# Editing an antibody against a Levilactobacillus DUF5776 protein

The target is the DUF5776 domain-containing protein from Levilactobacillus: MKTTSGQTGYITANTNYVVNTYYQTNPKKIMVISDKGINAYRKVNLTSKVRHYRKGIVLKIKAIKQHGITTRLILTNGTYITANKTLVLKK

The starting antibody Fv, with VH and VL each numbered sequentially, is: VH: QVQLVQSGAEVKKPGSSVKVSCKASGYTFTNILLHWVRQAPGQGLEWIGVIIPLIDEIAYNQKFKGRATITADKSTSTAYMELSSLRSEDTAVYYCARVYVSEDSENFMFDVWGQGTLVTVSS VL: QIQLTQSPSSLSASVGDRVTITCSASSSVYYTYWYQQKPGKAPKAWIYKTSNLESGVPSRFSGSGSGTDYTLTISSLQPEDFATYYCQQVNIRGLTFGGGTKVEIK

Predicted starting complex, target first:
């Protein structure tokens, strides 16, 4: 194997891309817009499924929580759902 | 079969504008993010920006803010990227690419790419 | 802003060789993504979330890493693997591509 050294990549992206994709503040209410619906989970990493919500269901949001570079919405019963704006729409 | 089909090659003079289209075939604009990336001859990949067509949210690489305009038309499943005040260093292949969104909120893979549109800027 | 440095920038290898490409981030990232690109073609999705192979990617490919240091490995190079490989990261401020690693026939 033969290599040449020296070329590095440093293309910088400097926008709030993830911020535009996920709610950053509590939307208070959301409607499920995902055709497959969404699940609610016991754990913040979206594991331990508790319940499924179909498209069109409106849910009250108690709180929002950061998780890695994304966020999670917390339902009034304390379970976690996705905060992705393509799956849930602020009402 | 999921495809992104882009408009044809363009030859432009410095100072003009170009508008590249990207039509989604085989699916609708639900559950996706649509990105624009360019590649100058012999060079690497450079991100321009992203649109979330369902909710019309747009973000730009700061380098292109003020020159690039990204839009989408949900009724035709077509996205557009317009670059103004063209210079010779804007000569590149311009790609659209999608991110399919699932509950796995940490997957940002560009899973489908358009064929690319060569834009040549010469005096 | 996070910079991704790919090493080497190019390499020359024989069929059957084990090839390792590195992607080093200027600060810690959560995941990397890898794309394969052949001349005249758009990039293809290859490895997502550091170590998961995209559908149709041969099992001789693997990805690993954490923090700032990530790798793509080809256990036994095949003729169809000669291409340029790009790493990518995403964070709250945007996304970054590495400069690419060109894998050529020796």
């Amino acid at each position: 194997m033969k290599t040449t050294s020296g070329q590095t990549g440093y293309i910088t992206a400097n926008t709030n891309y993830v911020v535009n994709t996920y709610y950053q503040t509590n939307p208070k209410k959301i409607m499920v817009i995902s055709d497959k619906g969404i699940n609610a989970y016991r754990k913040v990493n979206l594991t331990s499924k508790v319940r499924h919500y179909r498209k069109g269901i409106v849910l009250k949001i108690k709180a929002i929580k950061q998780h890695g570079i994304t966020t999670r919405l917390i339902l009034t019963n304390g379970t976690y759902i996705t905060a992705n704006k393509t799956l849930v729409l602020k009402k | 079969q999921v495809q992104l089909v882009q408009s044809g090659a363009e030859v432009k003079k410095p100072g003009s504008s170009v508008k590249v289209s990207c039509k989604a075939s085989g699916y609708t604009f639900t559950n996706i993010l649509l990105h624009w990336v360019r590649q100058a001859p012999g060079q690497g990949l450079e991100w321009i920006g992203v649109i979330i067509p369902l909710i019309d949210e747009i973000a730009y690489n700061q380098k292109f803010k003020g020159r690039a305009t990204i839009t989408a038309d949900k009724s035709t499943s077509t996205a557009y990227m317009e670059l103004s005040s063209l210079r010779s260093e804007d000569t590149a292949v311009y790609y659209c690419a999608r991110v399919y969104v699932s509950e796995d909120s940490e997957n940002f893979m560009f899973d489908v790419w358009g064929q690319g549109t060569l834009v040549t800027v010469s005096s | 802003q996070i910079q991704l440095t790919q090493s080497p920038s190019s390499l020359s290898a024989s069929v059957g060789d084990r090839v390792t490409i590195t992607c080093s981030a200027s600060s810690s990232v959560y995941y990397t993504y890898w794309y394969q690109q052949k001349p005249g073609k758009a990039p293809k999705a290859w490895i997502y979330k550091t170590s998961n192979l995209e559908s149709g990617v041969p099992s001789r490919f693997s990805g690993s890493g954490s923090g700032t240091d990530y790798t793509l490995t080809i256990s036994s190079l095949q003729p169809e693997d000669f291409a340029t490989y790009y790493c990518q990261q995403v964070n709250i401020r945007g996304l970054t591509f590495g400069g690419g690693t060109k894998v050529e026939i020796k």

All structures and binding outcomes here are computational estimates, and none has been measured.

## CDR-L3 and CDR-H3

What does VL G94S, in CDR-L3, do to the starting design, the first reference?

Prediction: Computed binding is essentially unchanged, so the reference stays. Glycine grazes target Thr15 and Tyr17, and serine only Tyr17. The pose shifts and VH His35 loses its hydrogen bond to target Tyr17, at no evident net cost.

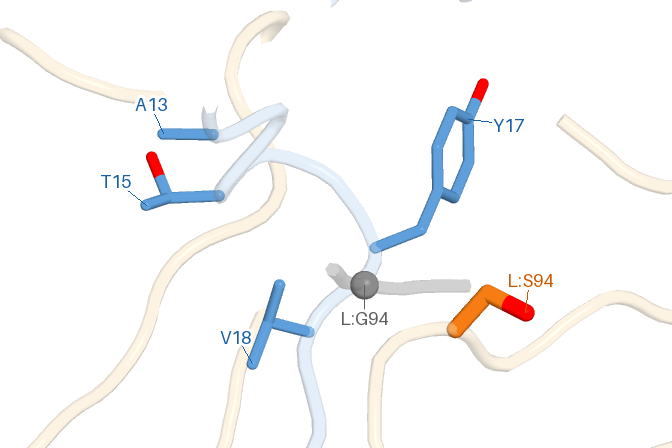
VL G94S is shown with the old residue in gray, the new in orange, and target Ala13, Thr15, Tyr17 and Val18 in blue. Only one of the repeated predictions is pictured each time, with dashes for its possible hydrogen bonds; the description keeps to bonds found in a majority of the models.

How does the neighboring edit VL R93N fare?

Prediction: The mutant ranks higher and becomes the reference. Arginine and asparagine both lie at the fringe of target Thr15, Asn16 and Tyr17, so the contacts do not explain the preference for the shorter, neutral side chain.

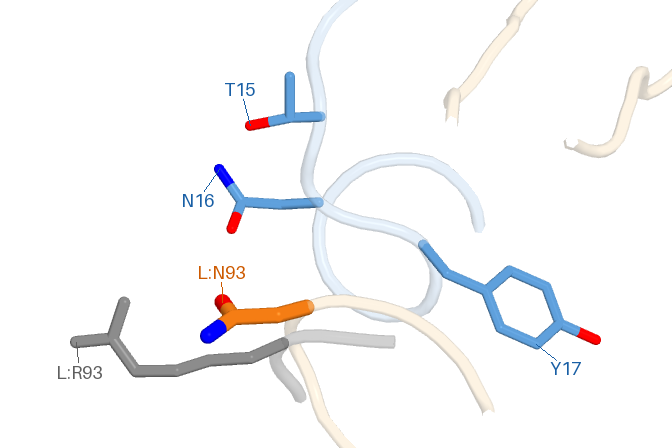
VL R93N is shown by target Thr15, Asn16 and Tyr17, with the old binder laid onto the new pose.

What follows from VH S105D, in CDR-H3?

Prediction: Predicted affinity holds about level, and the edit is not kept. Serine hydrogen-bonds to target Arg72, whereas aspartate forms a salt bridge with it and adds a hydrogen bond to target Thr82. Meanwhile VH Glu57 loses its salt bridge to target Lys85, which may cancel the gain.

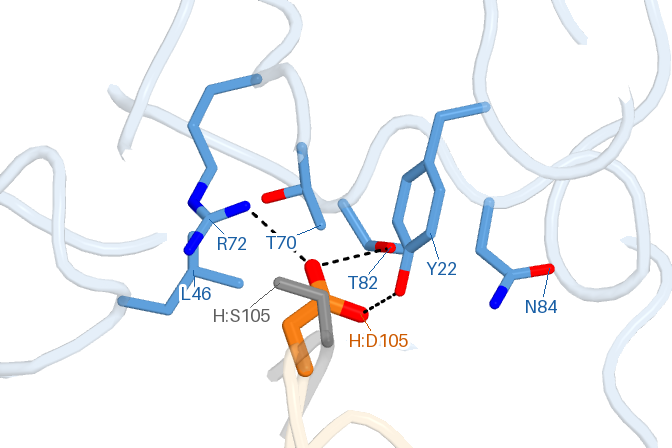
VH S105D appears among target Tyr22, Leu46, Arg72 and Thr82.

What if VH F108I, in CDR-H3, joins VL N93L and G94I?

Prediction: Computed binding goes down. VH Phe108 packs against target Tyr17 and Tyr22, while isoleucine meets target Ile69 instead. VL Leu93 gains a backbone hydrogen bond to target Val18, and VL Ile94 stays peripheral. The shifted pose also takes VH Leu33 and His35 off target Tyr17. Lost aromatic packing is a plausible cause, but no edit is isolated.

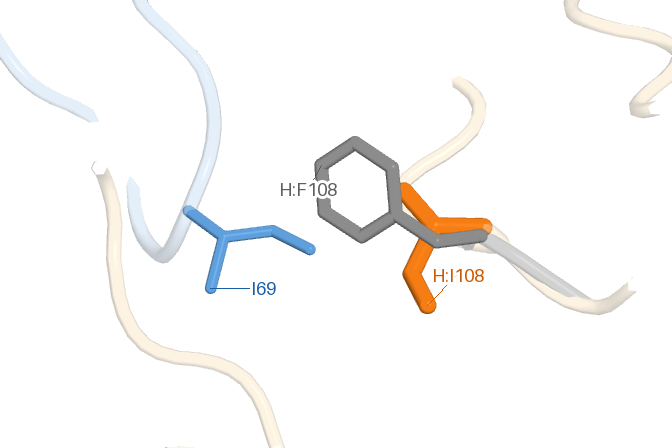
VH F108I is shown by target Ile69, with the old binder laid onto the new pose.

## CDR-H1, CDR-H2 and their neighbors

How does VH N31S, in CDR-H1, combine with VH L54D and I58V, in CDR-H2?

Prediction: The combination is computed to be unfavorable. VH position 31 remains in light contact, and VH Val58 keeps the backbone hydrogen bond to target Asn20. The clearest loss is the packing of VH Leu54 against target Ile33, a nonpolar partner poorly suited to aspartate, though any of the edits could contribute.

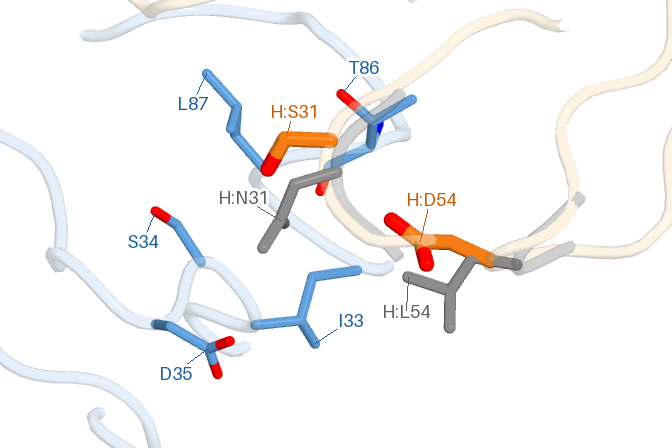
VH N31S and L54D appear with target Ile33, Ser34, Asp35, Thr86 and Leu87.

Where does a mutant with VH T30G, VH F108M and VL N91D rank?

Prediction: It ranks lower. VH Met108 retains target Tyr22 but not Tyr17, which also loses its hydrogen bond with VH His35. VH Gly30 and VL Asp91 shed only faint contacts. A flexible chain may replace the phenylalanine ring poorly, although the edits cannot be separated.

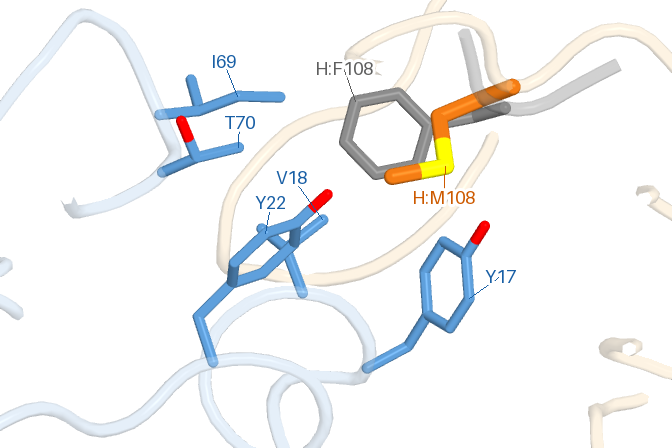
VH F108M is drawn with target Tyr17, Val18, Tyr22, Ile69 and Thr70.

What comes of VH V50T in CDR-H2, VH Y100F in CDR-H3 and VL I92L in CDR-L3?

Prediction: Predicted affinity decreases. VH Thr50 still rests against target Tyr17, while VH Phe100 loses a light touch on target Lys36. VL Leu92 packs against target Val18 and Ile69 but lacks isoleucine's backbone hydrogen bonds to Tyr17 and Val18. Backbone bonds to target Asn14 and Asn20 also go as the pose shifts, suggesting that the edits together disturb backbone alignment.

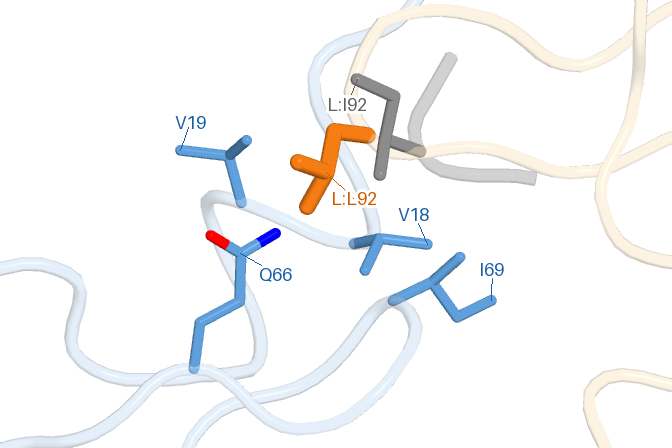
VL I92L appears beside target Val18, Val19, Gln66 and Ile69.

## The CDR-H3 tip and CDR-H1

What happens when VH E103D shortens an acidic side chain in CDR-H3?

Prediction: Computed binding goes up, and this mutant, which also carries VL R93N, becomes the reference. Aspartate gives up some of glutamate's contact with target Asn39, but keeps hydrogen bonds to that residue's backbone and to Tyr41, and still packs against Ile38 and Tyr41. VH Glu106 gains a hydrogen bond to target Thr70, so the shorter acid may let the loop settle better.

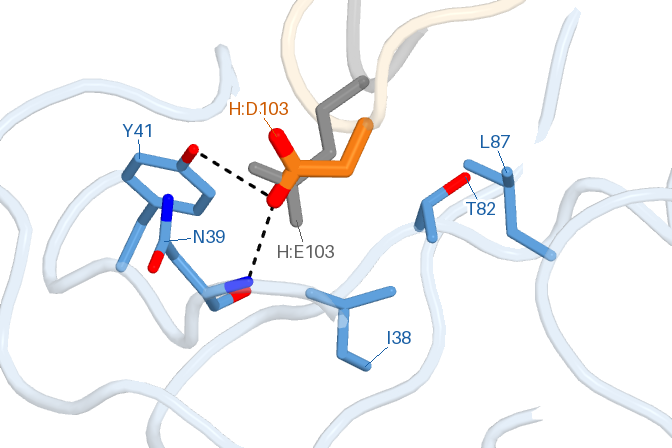
VH E103D is shown with target Ile38, Asn39 and Tyr41.

What does VH D104M do, one position along?

Prediction: It is predicted to destabilize the complex. Aspartate lies against target Tyr41, whereas methionine only skims Asn39, Tyr41 and Leu46. The longer, nonpolar side chain apparently finds no pocket to fill.

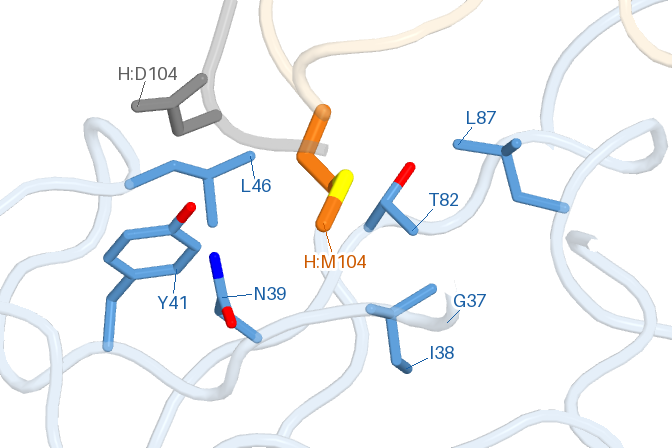
VH D104M appears near target Asn39, Tyr41 and Leu46.

How does VH I32L, in CDR-H1, compare with the reference?

Prediction: The mutant ranks lower. Only a faint contact with target Thr86 disappears at this position, but neighboring VH Thr30 and Asn31 lose contacts with target Asp35, Ser34 and Leu87. Altered branching may reshape the loop, though the same losses accompany VH D104M, so the explanation is uncertain.

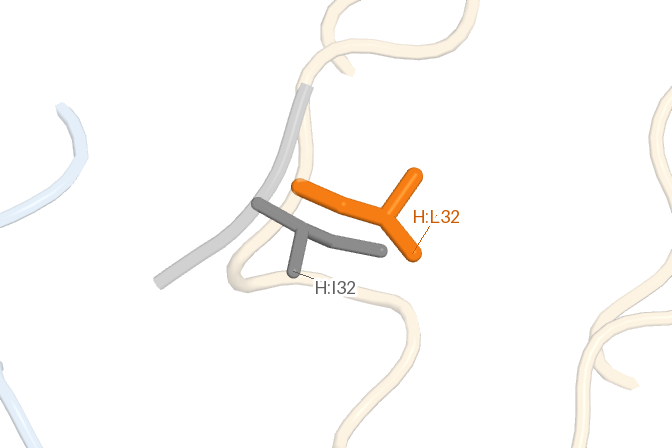
VH I32L is shown with no target residue close enough to draw.

What is the effect of VH D103E, D104Y and E106A together?

Prediction: Predicted affinity decreases sharply. VH Ala106 touches target Ile69 but cannot make glutamate's salt bridge to Arg72 or hydrogen bond to Thr70. VH Glu103 and Tyr104 both keep contact with target Tyr41, and the pose shifts. Removing the acid at VH 106 and undoing VH E103D may both contribute.

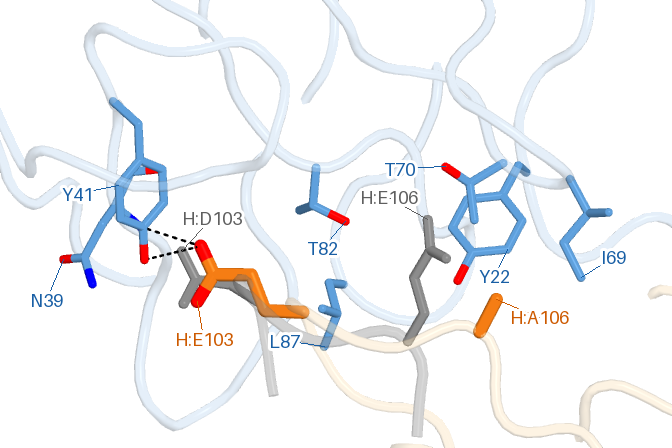
VH D103E and E106A appear with target Asn39, Tyr41, Ile69 and Thr70.

How does a mutant with VH N31M, V101Q and D103L fare?

Prediction: Computed binding goes down. VH Met31 trades a hydrogen bond to target Ser34 for packing against Ile33. VH Gln101 hydrogen-bonds to target Asn84 but loses valine's packing against Leu87. VH Leu103 meets target Lys36 and Ile38 without aspartate's bonds to Asn39 and Tyr41. Each edit switches polarity, and their individual costs are unknown.

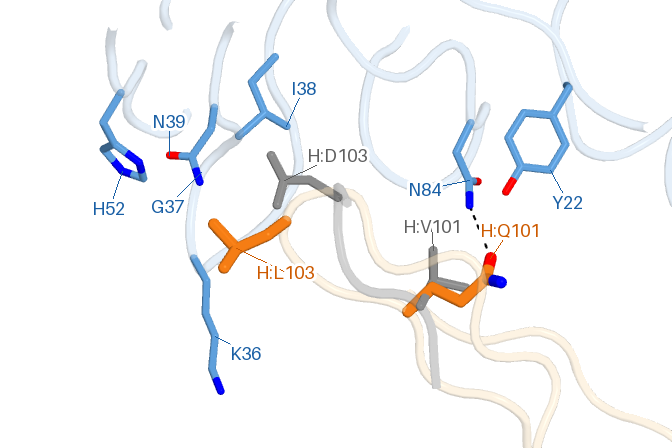
VH D103L and V101Q are drawn with target Lys36, Ile38, Asn39 and Asn84.

## The bases of CDR-H1 and CDR-H3

What does VH H35Y do at the end of CDR-H1?

Prediction: The edit is computed to be strongly unfavorable. Histidine packs against target Tyr17 and hydrogen-bonds to it, while tyrosine merely brushes target Val18 in a shifted pose. The larger ring probably crowds the space that target Tyr17 occupies.

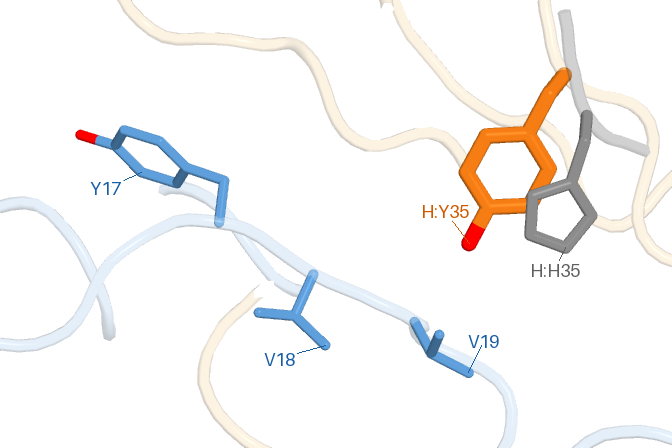
VH H35Y is shown by target Tyr17, Val18 and Val19.

And VH V99F, at the start of CDR-H3?

Prediction: This mutant ranks far lower. Valine only just reaches target Tyr17, and phenylalanine makes no lasting target contact as the pose moves. A residue with little direct contact may still have no room to grow.

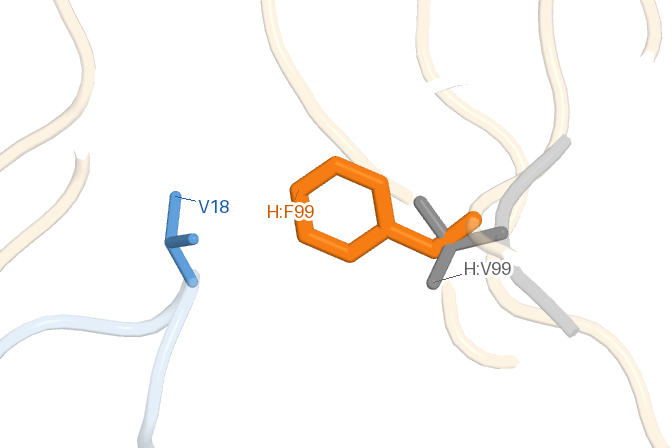
VH V99F is shown by target Val18, with the old binder laid onto the new pose.

## Across CDR-H3 and CDR-L3

What results from VH S105D and E106D with VL I92R?

Prediction: The edits are predicted to stabilize the complex, and all three enter the reference. VH Asp106 keeps glutamate's links to target Thr70 and Arg72 and adds packing and a hydrogen bond with Tyr22. VL Arg92 retains isoleucine's contact with target Val19, reaches Ile69, and hydrogen-bonds to Gln24 and, through its backbone, to Asn16. VH position 105 merely swaps a light touch on target Tyr22 for one on Leu46. Since VH S105D alone made little difference earlier, the other edits are likelier contributors, but neither is isolated.

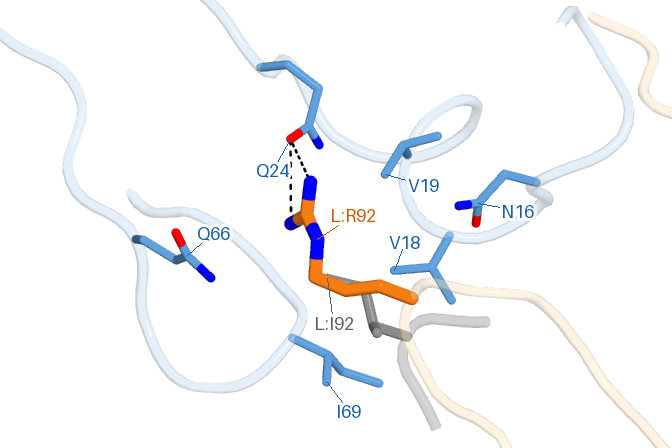
VL I92R appears among target Asn16, Val19, Gln24 and Ile69.

How does VH Y100L, in CDR-H3, affect this reference?

Prediction: Predicted affinity decreases, and tyrosine stays. It hydrogen-bonds to target Lys36, whereas leucine has no stable partner. Bonds from VH Thr30 and Asn31 to target Asp35 and Ser34 also disappear. Tyrosine's reach and hydroxyl probably suit this polar patch.

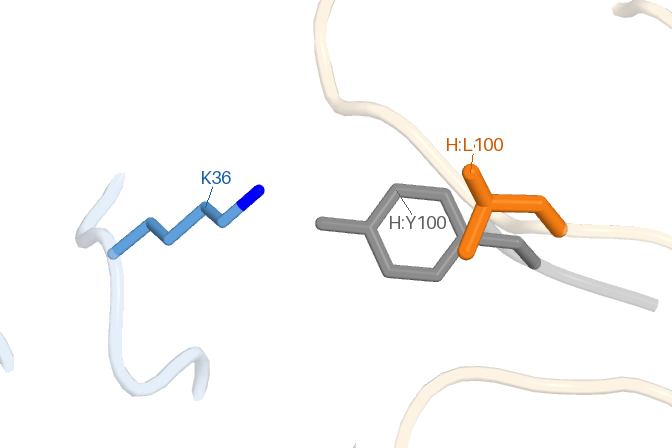
VH Y100L is shown beside target Lys36.

## The whole interface

The best design carries VH E103D, S105D and E106D with VL I92R and R93N, and its computed binding is far above that of the start: VH: QVQLVQSGAEVKKPGSSVKVSCKASGYTFTNILLHWVRQAPGQGLEWIGVIIPLIDEIAYNQKFKGRATITADKSTSTAYMELSSLRSEDTAVYYCARVYVSDDDDNFMFDVWGQGTLVTVSS VL: QIQLTQSPSSLSASVGDRVTITCSASSSVYYTYWYQQKPGKAPKAWIYKTSNLESGVPSRFSGSGSGTDYTLTISSLQPEDFATYYCQQVNRNGLTFGGGTKVEIK

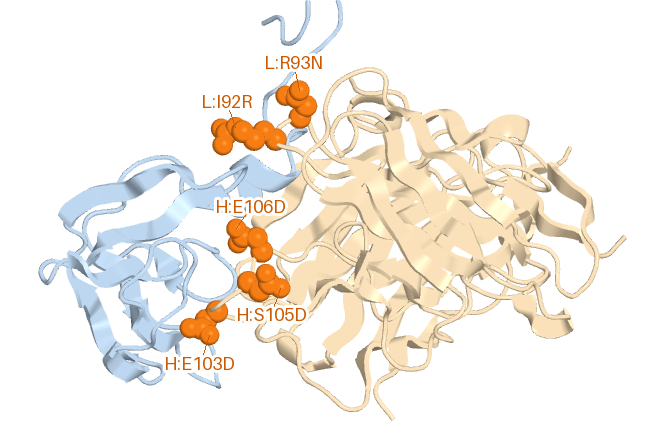
The final complex shows the target in pale blue, the binder in pale orange and the side chains that differ from the start as orange spheres.

The predictions favor a snug, largely hydrophobic pocket for target Tyr17, formed by VH Leu33, His35, Trp47, Val50 and Phe108 with VL Val90 and Leu95. They also favor short acids in CDR-H3: VH Asp103 against target Asn39 and Tyr41, and probably VH Asp106 against target Tyr22, Thr70 and Arg72.

VH Ile32, Tyr100 and Asp104 and VL Asn93 each outrank the alternative tried singly. Support for a long hydrogen-bond donor at VL 92, an aromatic ring at VH 108 and nonpolar side chains at VH 54 and 101 comes only from combined edits.

Above all, the predictions argue against added bulk at VH 35 and 99. They also disfavor mutants that replace the CDR-H3 acids with nonpolar residues.